Mutations in a minibinder against a Pelagibacterium cupin

The target is a cupin domain-containing protein from Pelagibacterium sp. YIM 151497.

Target sequence: MALAHVEPGASRNLLHEPQTAKSTALVKTDAFEAINLVVPQGRIIAPHDVEGPITLYCIKGRVALVLEEKEVEMQTGDWLHLEGGITHGLRGVEEARLILTIIYVQG

Starting binder sequence: QSFYALIDEEDLTPEEKALLDKYQKFADAYNRKKEKEGMVTPDEIGMMPSAWRKFVEAYQRRLREQQ

All structures and effects on binding described here were computed, not measured by experiment.

1. L6K/L20V made the modelled interaction much weaker than that of the starting design, which remained the running best. Binder loop residue L6 had rested against target P40, R43 and I45, and L20, in the first helix, against target I44. The candidate could not be placed reliably. Lysine may have been unwelcome beside the positive R43, though the shortening of residue 20 could also have mattered.

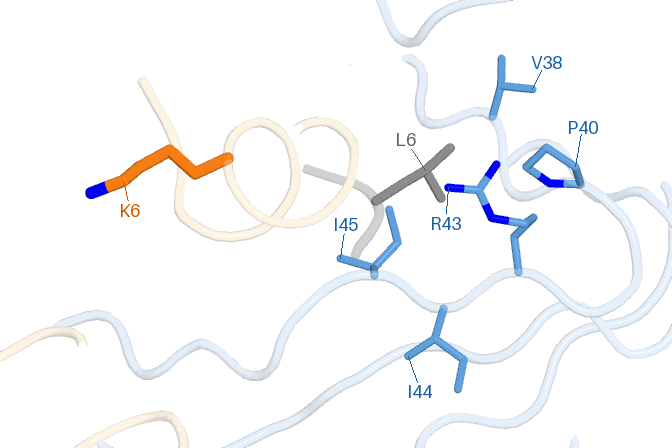
L6K, laid onto the earlier design's pose near target P40, R43 and I45, with the old side chain gray, the new one orange and target residues blue. Only one of the repeated predictions is pictured each time, with dashes for its possible hydrogen bonds; the description keeps to bonds found in a majority of the models.

2. F3E/Y4H left predicted binding about the same and was not kept. In the binder loop, E3 only grazed target H48, whereas F3 had lain against H48 and V50. H4 gave up some of tyrosine's contacts, including target L37, but still met I45, H48 and L100 and hydrogen-bonded to H88. A polar aromatic ring apparently did the essential work.

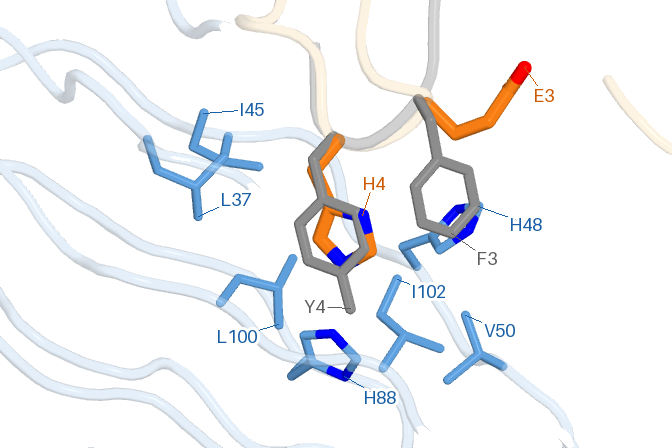
F3E/Y4H with target L37, I45, H48, V50, H88 and L100.

3. Y4M/L6I scored far below the running best, with no dependable binding geometry. Methionine lacked the ring and hydroxyl that Y4 had used against target H88 and its hydrophobic neighbors. Isoleucine at binder position 6 moved the side-chain branch closer to the backbone. Either change might have spoiled the loop's fit.

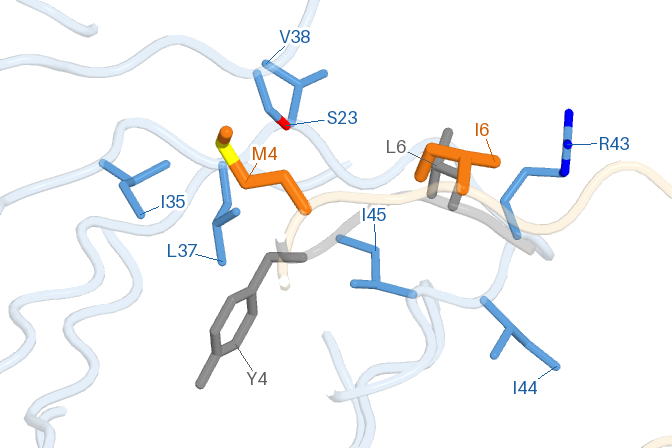
Y4M/L6I with target L37, R43, I44 and I45.

4. With F3Y/L6V, the predicted effect was negative, and the binder's placement became uncertain. Position 3 had just accepted a more drastic change, so suspicion fell on valine, which may have been too short to cover target P40, R43 and I45 as L6 had.

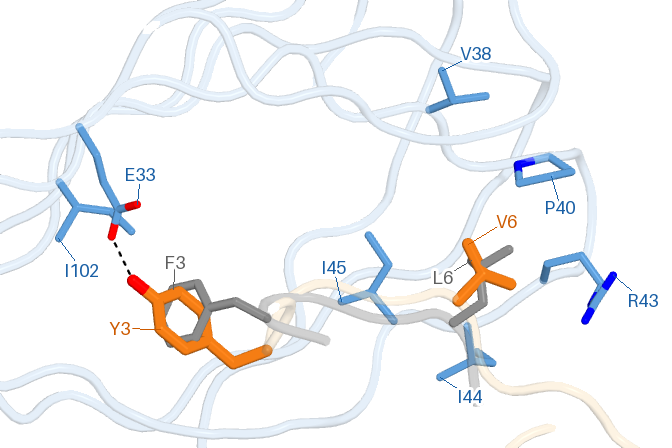
F3Y/L6V with target P40, R43 and I45.

5. Y4L/A5S was predicted to bind more weakly and yielded no trustworthy pose. Binder A5 had bonded to target A46 through its backbone, which serine could in principle also do. Leucine could not reproduce the side-chain hydrogen bond from Y4 to target H88, making it the likelier cause.

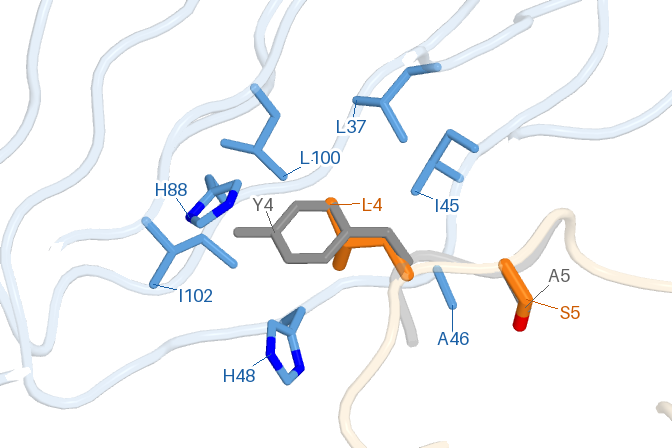
Y4L/A5S with target I45, A46, H48 and H88.

6. N31D/K36G strengthened the modelled interaction and became the running best. In the first binder helix, N31 had only brushed target R91, but the similarly sized, negative D31 formed a salt bridge with it. Position 36 had no lasting target contact before or after, and binder P49 lost its contact with target E69. The new charge pair was the most plausible source of the gain.

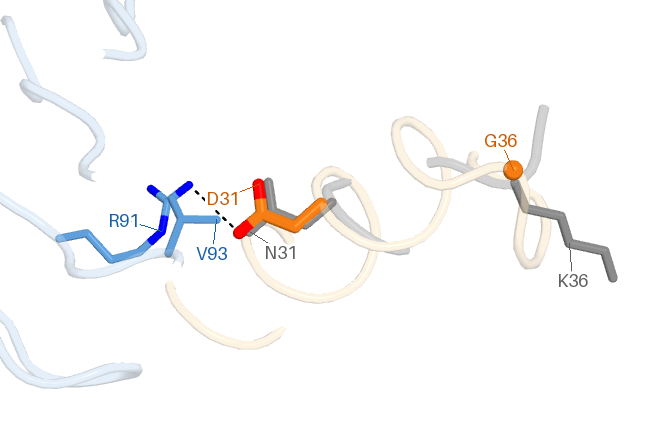
N31D/K36G with target R91 and V93.

7. L6E/I7T scored far below the new running best and could not be positioned with confidence. Binder I7 had lain against target I44 and A46 while making backbone hydrogen bonds to R43 and I44. Both mutations put polar groups where hydrocarbon had covered the target, probably outweighing any attraction between E6 and target R43.

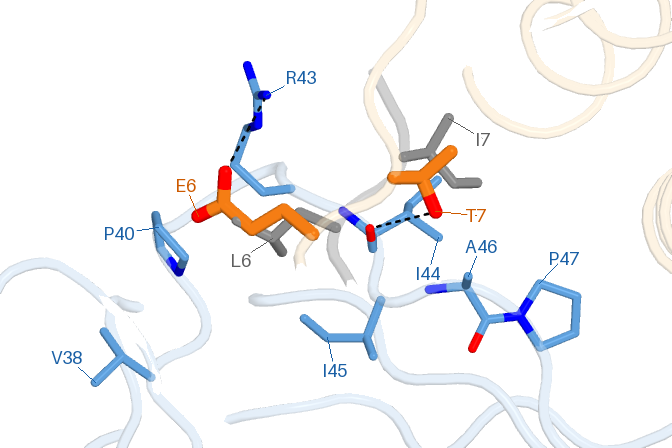
L6E/I7T with target P40, R43, I44, I45 and A46.

8. For Y4M/I7V, the predicted effect was strongly negative. V7 preserved the contacts of I7, but M4 merely skimmed target L37 and I45, and tyrosine's hydrogen bonds to target H48 and H88 disappeared. In the second binder helix, F55 and Y59 also lost contact with target P47. The pattern suggested that Y4 helped seat more than its own loop.

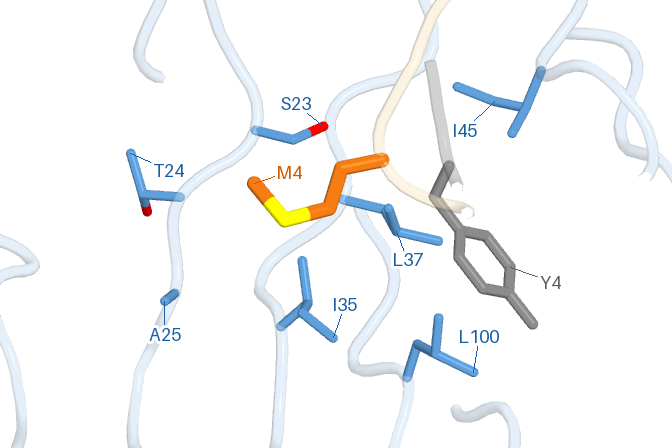
Y4M with target I35, L37, I45 and L100.

9. The modelled interaction became much weaker with I7L/Y23F. L7 retained the backbone bonds and nonpolar contacts of I7. In the first binder helix, F23 still lay against target I44 and also met V66 and R91, but without a hydroxyl it lost the hydrogen bonds to E71 and R91. That loss offered the clearest explanation, although a subtler cost from L7 could not be excluded.

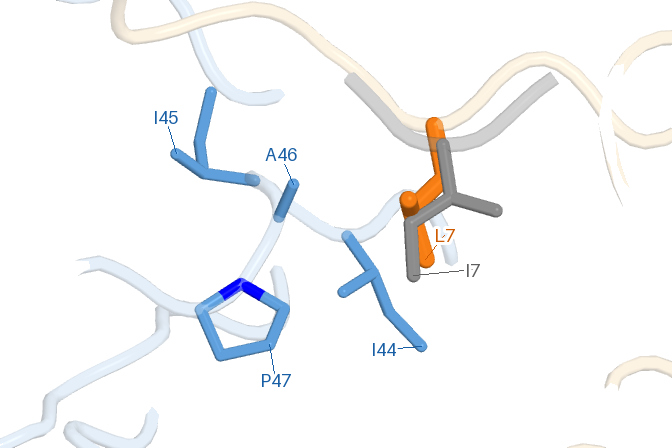
I7L with target I44, I45, A46 and P47.

10. E35D/Q60M was predicted to bind more tightly and was carried forward. In the second binder helix, Q60 had only fleetingly met target P47, H48 and T87, whereas M60 settled against P47. Binder Y4 also gained contact with target V50, while residue 35 made no stable contact in either form. Methionine's flexible, nonpolar chain probably suited the proline ring better than an amide did.

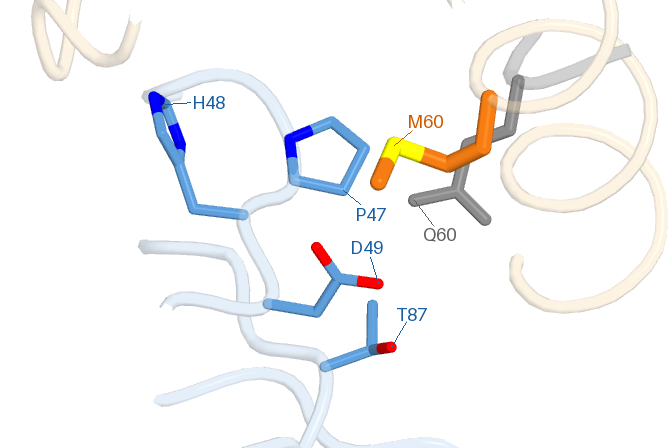
Q60M with target P47, H48, D49 and T87.

11. Y23L/R64M scored far below the running best, and no reliable pose emerged. Binder R64, in the second helix, had made only marginal contact with target D49. Y23 had touched target I44 and V66 and hydrogen-bonded to E71 and R91, so the loss of its ring and hydroxyl was presumably the greater harm.

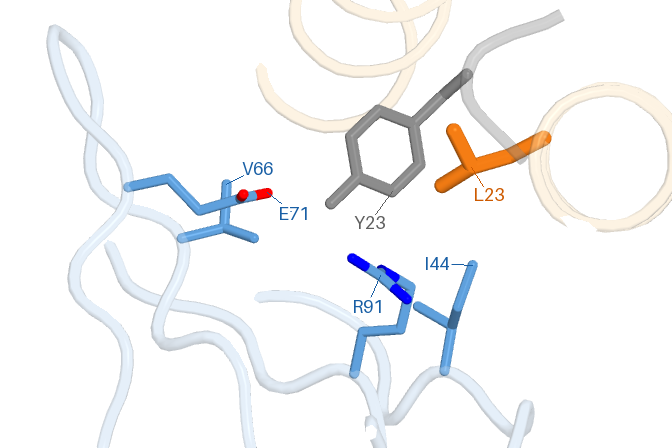
Y23L with target I44, V66, E71 and R91.

12. Y4K/L6Q was predicted to bind far more weakly, with its position on the target unresolved. Binder Y4 had nestled among target L37, I45, V50 and L100, and L6 had covered P40 and I45. A charge and an amide were likely poor partners for these nonpolar surfaces.

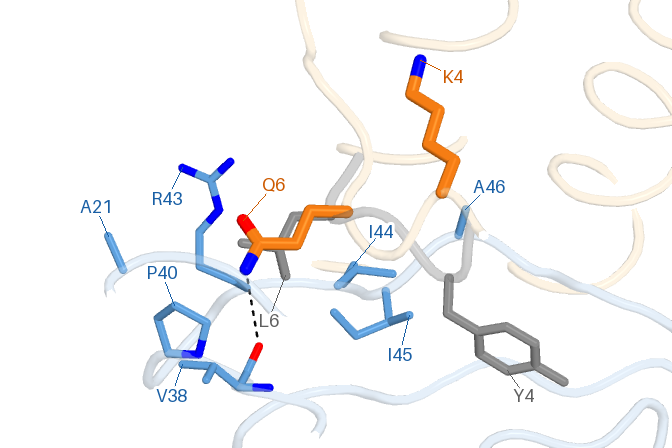
Y4K/L6Q with target P40, R43, I45 and A46.

13. The predicted effect of F3S/P49A was positive, and both mutations entered the running best. Binder S3 grazed target H48, as F3 by then did. In the second helix, A49 brushed target E68, where P49 had brushed E68 and E69. Binder Y4 lost contact with target V50. These contacts did not explain the improvement.

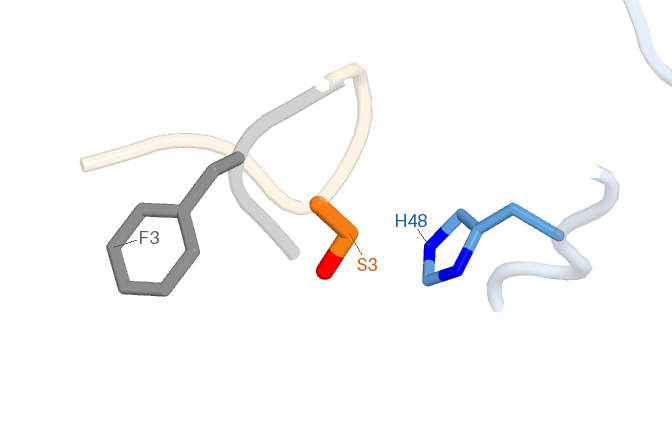
F3S with target H48.

14. A49N/R53P weakened the modelled interaction and was set aside. Binder N49 made only glancing contact with target E68 and E69. P53 still touched E68 but lost the salt bridge that R53 had formed with E69. Proline, lacking a backbone NH, may also have distorted the second helix.

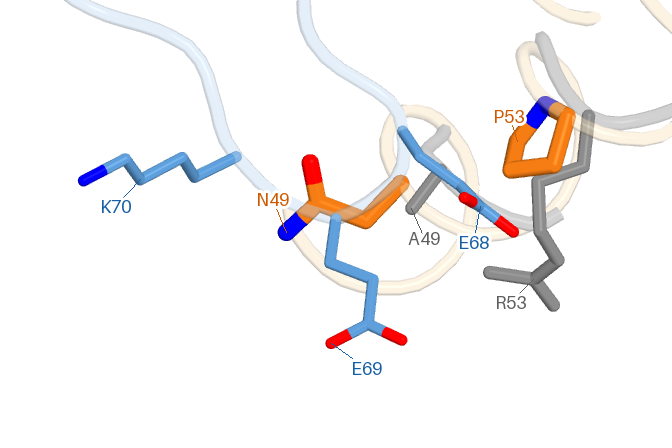
A49N/R53P with target E68, E69 and K70.

15. L20G/Y59F scored below the running best. Binder F59 lay against target A46 and P47 just as Y59 had, and G20 gave up only a faint contact with target I44. The contacts thus explained little, though glycine may have destabilized the first helix.

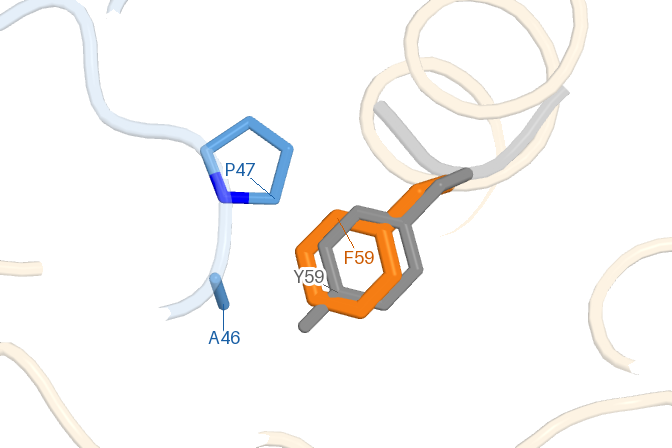
Y59F with target A46 and P47.

16. With D31G/R64H, the binder was predicted to bind more weakly. G31 lost aspartate's salt bridge to target R91 and its contact with V93, and a bridge that binder D35 had by then formed with target R62 vanished too. Neither residue at position 64 held a target contact. The result supported the value of an acid at position 31.

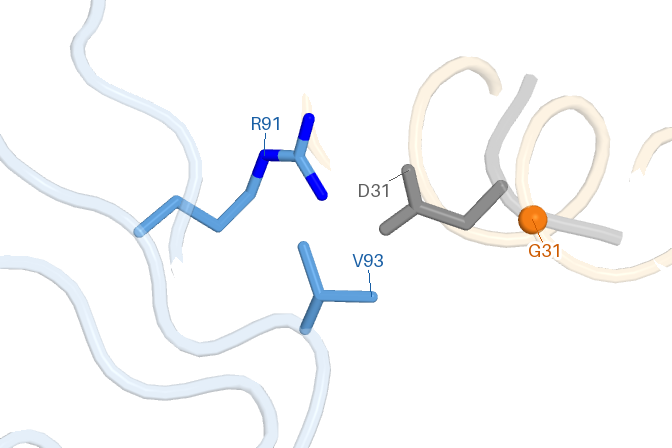
D31G with target R91 and V93.

17. Y23N/W52V had a large negative predicted effect and left the binding mode uncertain. W52, in the second binder helix, had spanned target I44, P47, V66 and G89, while Y23 had hydrogen-bonded to E71 and R91. The smaller replacements probably could neither cover that surface nor reach those partners, but their separate costs were unknown.

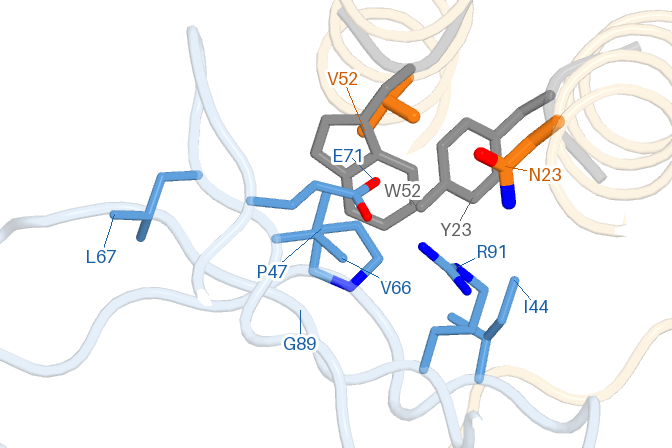
Y23N/W52V, laid onto the earlier design's pose, with target I44, P47, V66, E71, G89 and R91.

18. S3Q/R53K scored about level with the running best and was not adopted. Binder Q3 only skimmed target H48, D49 and V50. K53 formed a salt bridge with target E68 in place of arginine's bridge with E69, suggesting that either positive residue could serve this acidic loop.

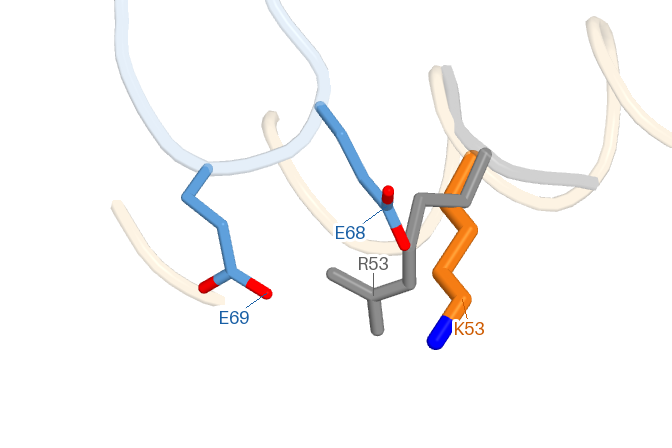
R53K with target E68 and E69.

19. A5V/M48R made the modelled interaction stronger and became the running best. Binder V5 kept the backbone bond to target A46, and Y4 gained contact with target L90. In the second helix, M48 had scarcely reached target E71, but R48 lay against it and formed a salt bridge. This pairing plausibly outweighed the nearby like charge of target R91, although V5 may also have contributed.

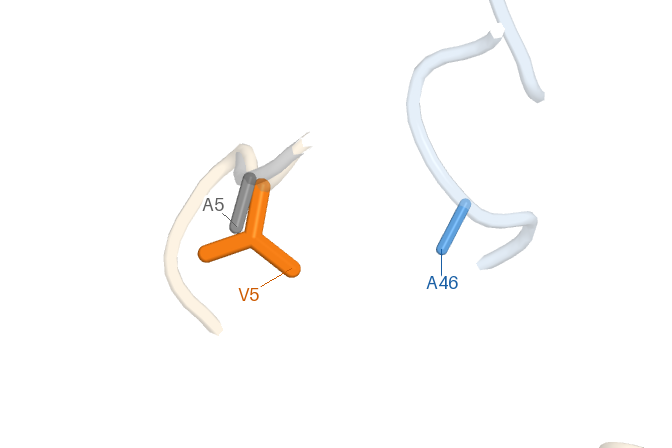
A5V with target A46.

Candidate 19 was the best design overall and was predicted to bind far more tightly than the start. It carried F3S/A5V/N31D/E35D/K36G/M48R/P49A/Q60M and had a confidently modelled interface.

Final binder sequence: QSSYVLIDEEDLTPEEKALLDKYQKFADAYDRKKDGEGMVTPDEIGMRASAWRKFVEAYMRRLREQQ

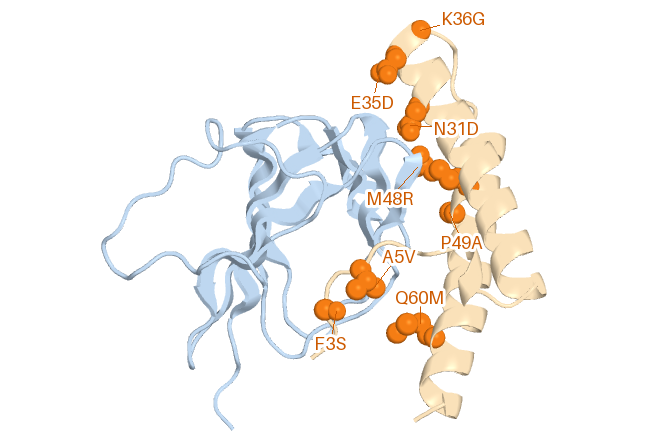
The final complex, with the target pale blue, the binder pale orange and side chains that differ from the start as orange spheres.

The predictions favored a binder loop with backbone bonds from residues 5 and 7 to target R43, I44 and A46, and hydrophobic L6 and I7 alongside. Position 4 called for a hydrogen-bonding ring, tyrosine or possibly histidine, facing target H88. In the helices, they favored Y23 for its bonds to target E71 and R91, a large aromatic at 52 over I44, P47 and V66, and the nonpolar surfaces of F55, V56, Y59 and M60 around P47.

Around this core, the models preferred complementary charges: binder D31 with target R91, R48 with E71, and arginine or lysine at 53 near E68 and E69. The final model also paired binder K34 with target E73 and D35 with R62. Position 3 appeared tolerant. Because mutations came in pairs, individual effects remained inferences, but the predictions argued against replacing L6 or I7 even conservatively, removing the ring at 4 or the hydroxyl at 23, shrinking W52, and placing proline at 53 or glycine at 20 or 31.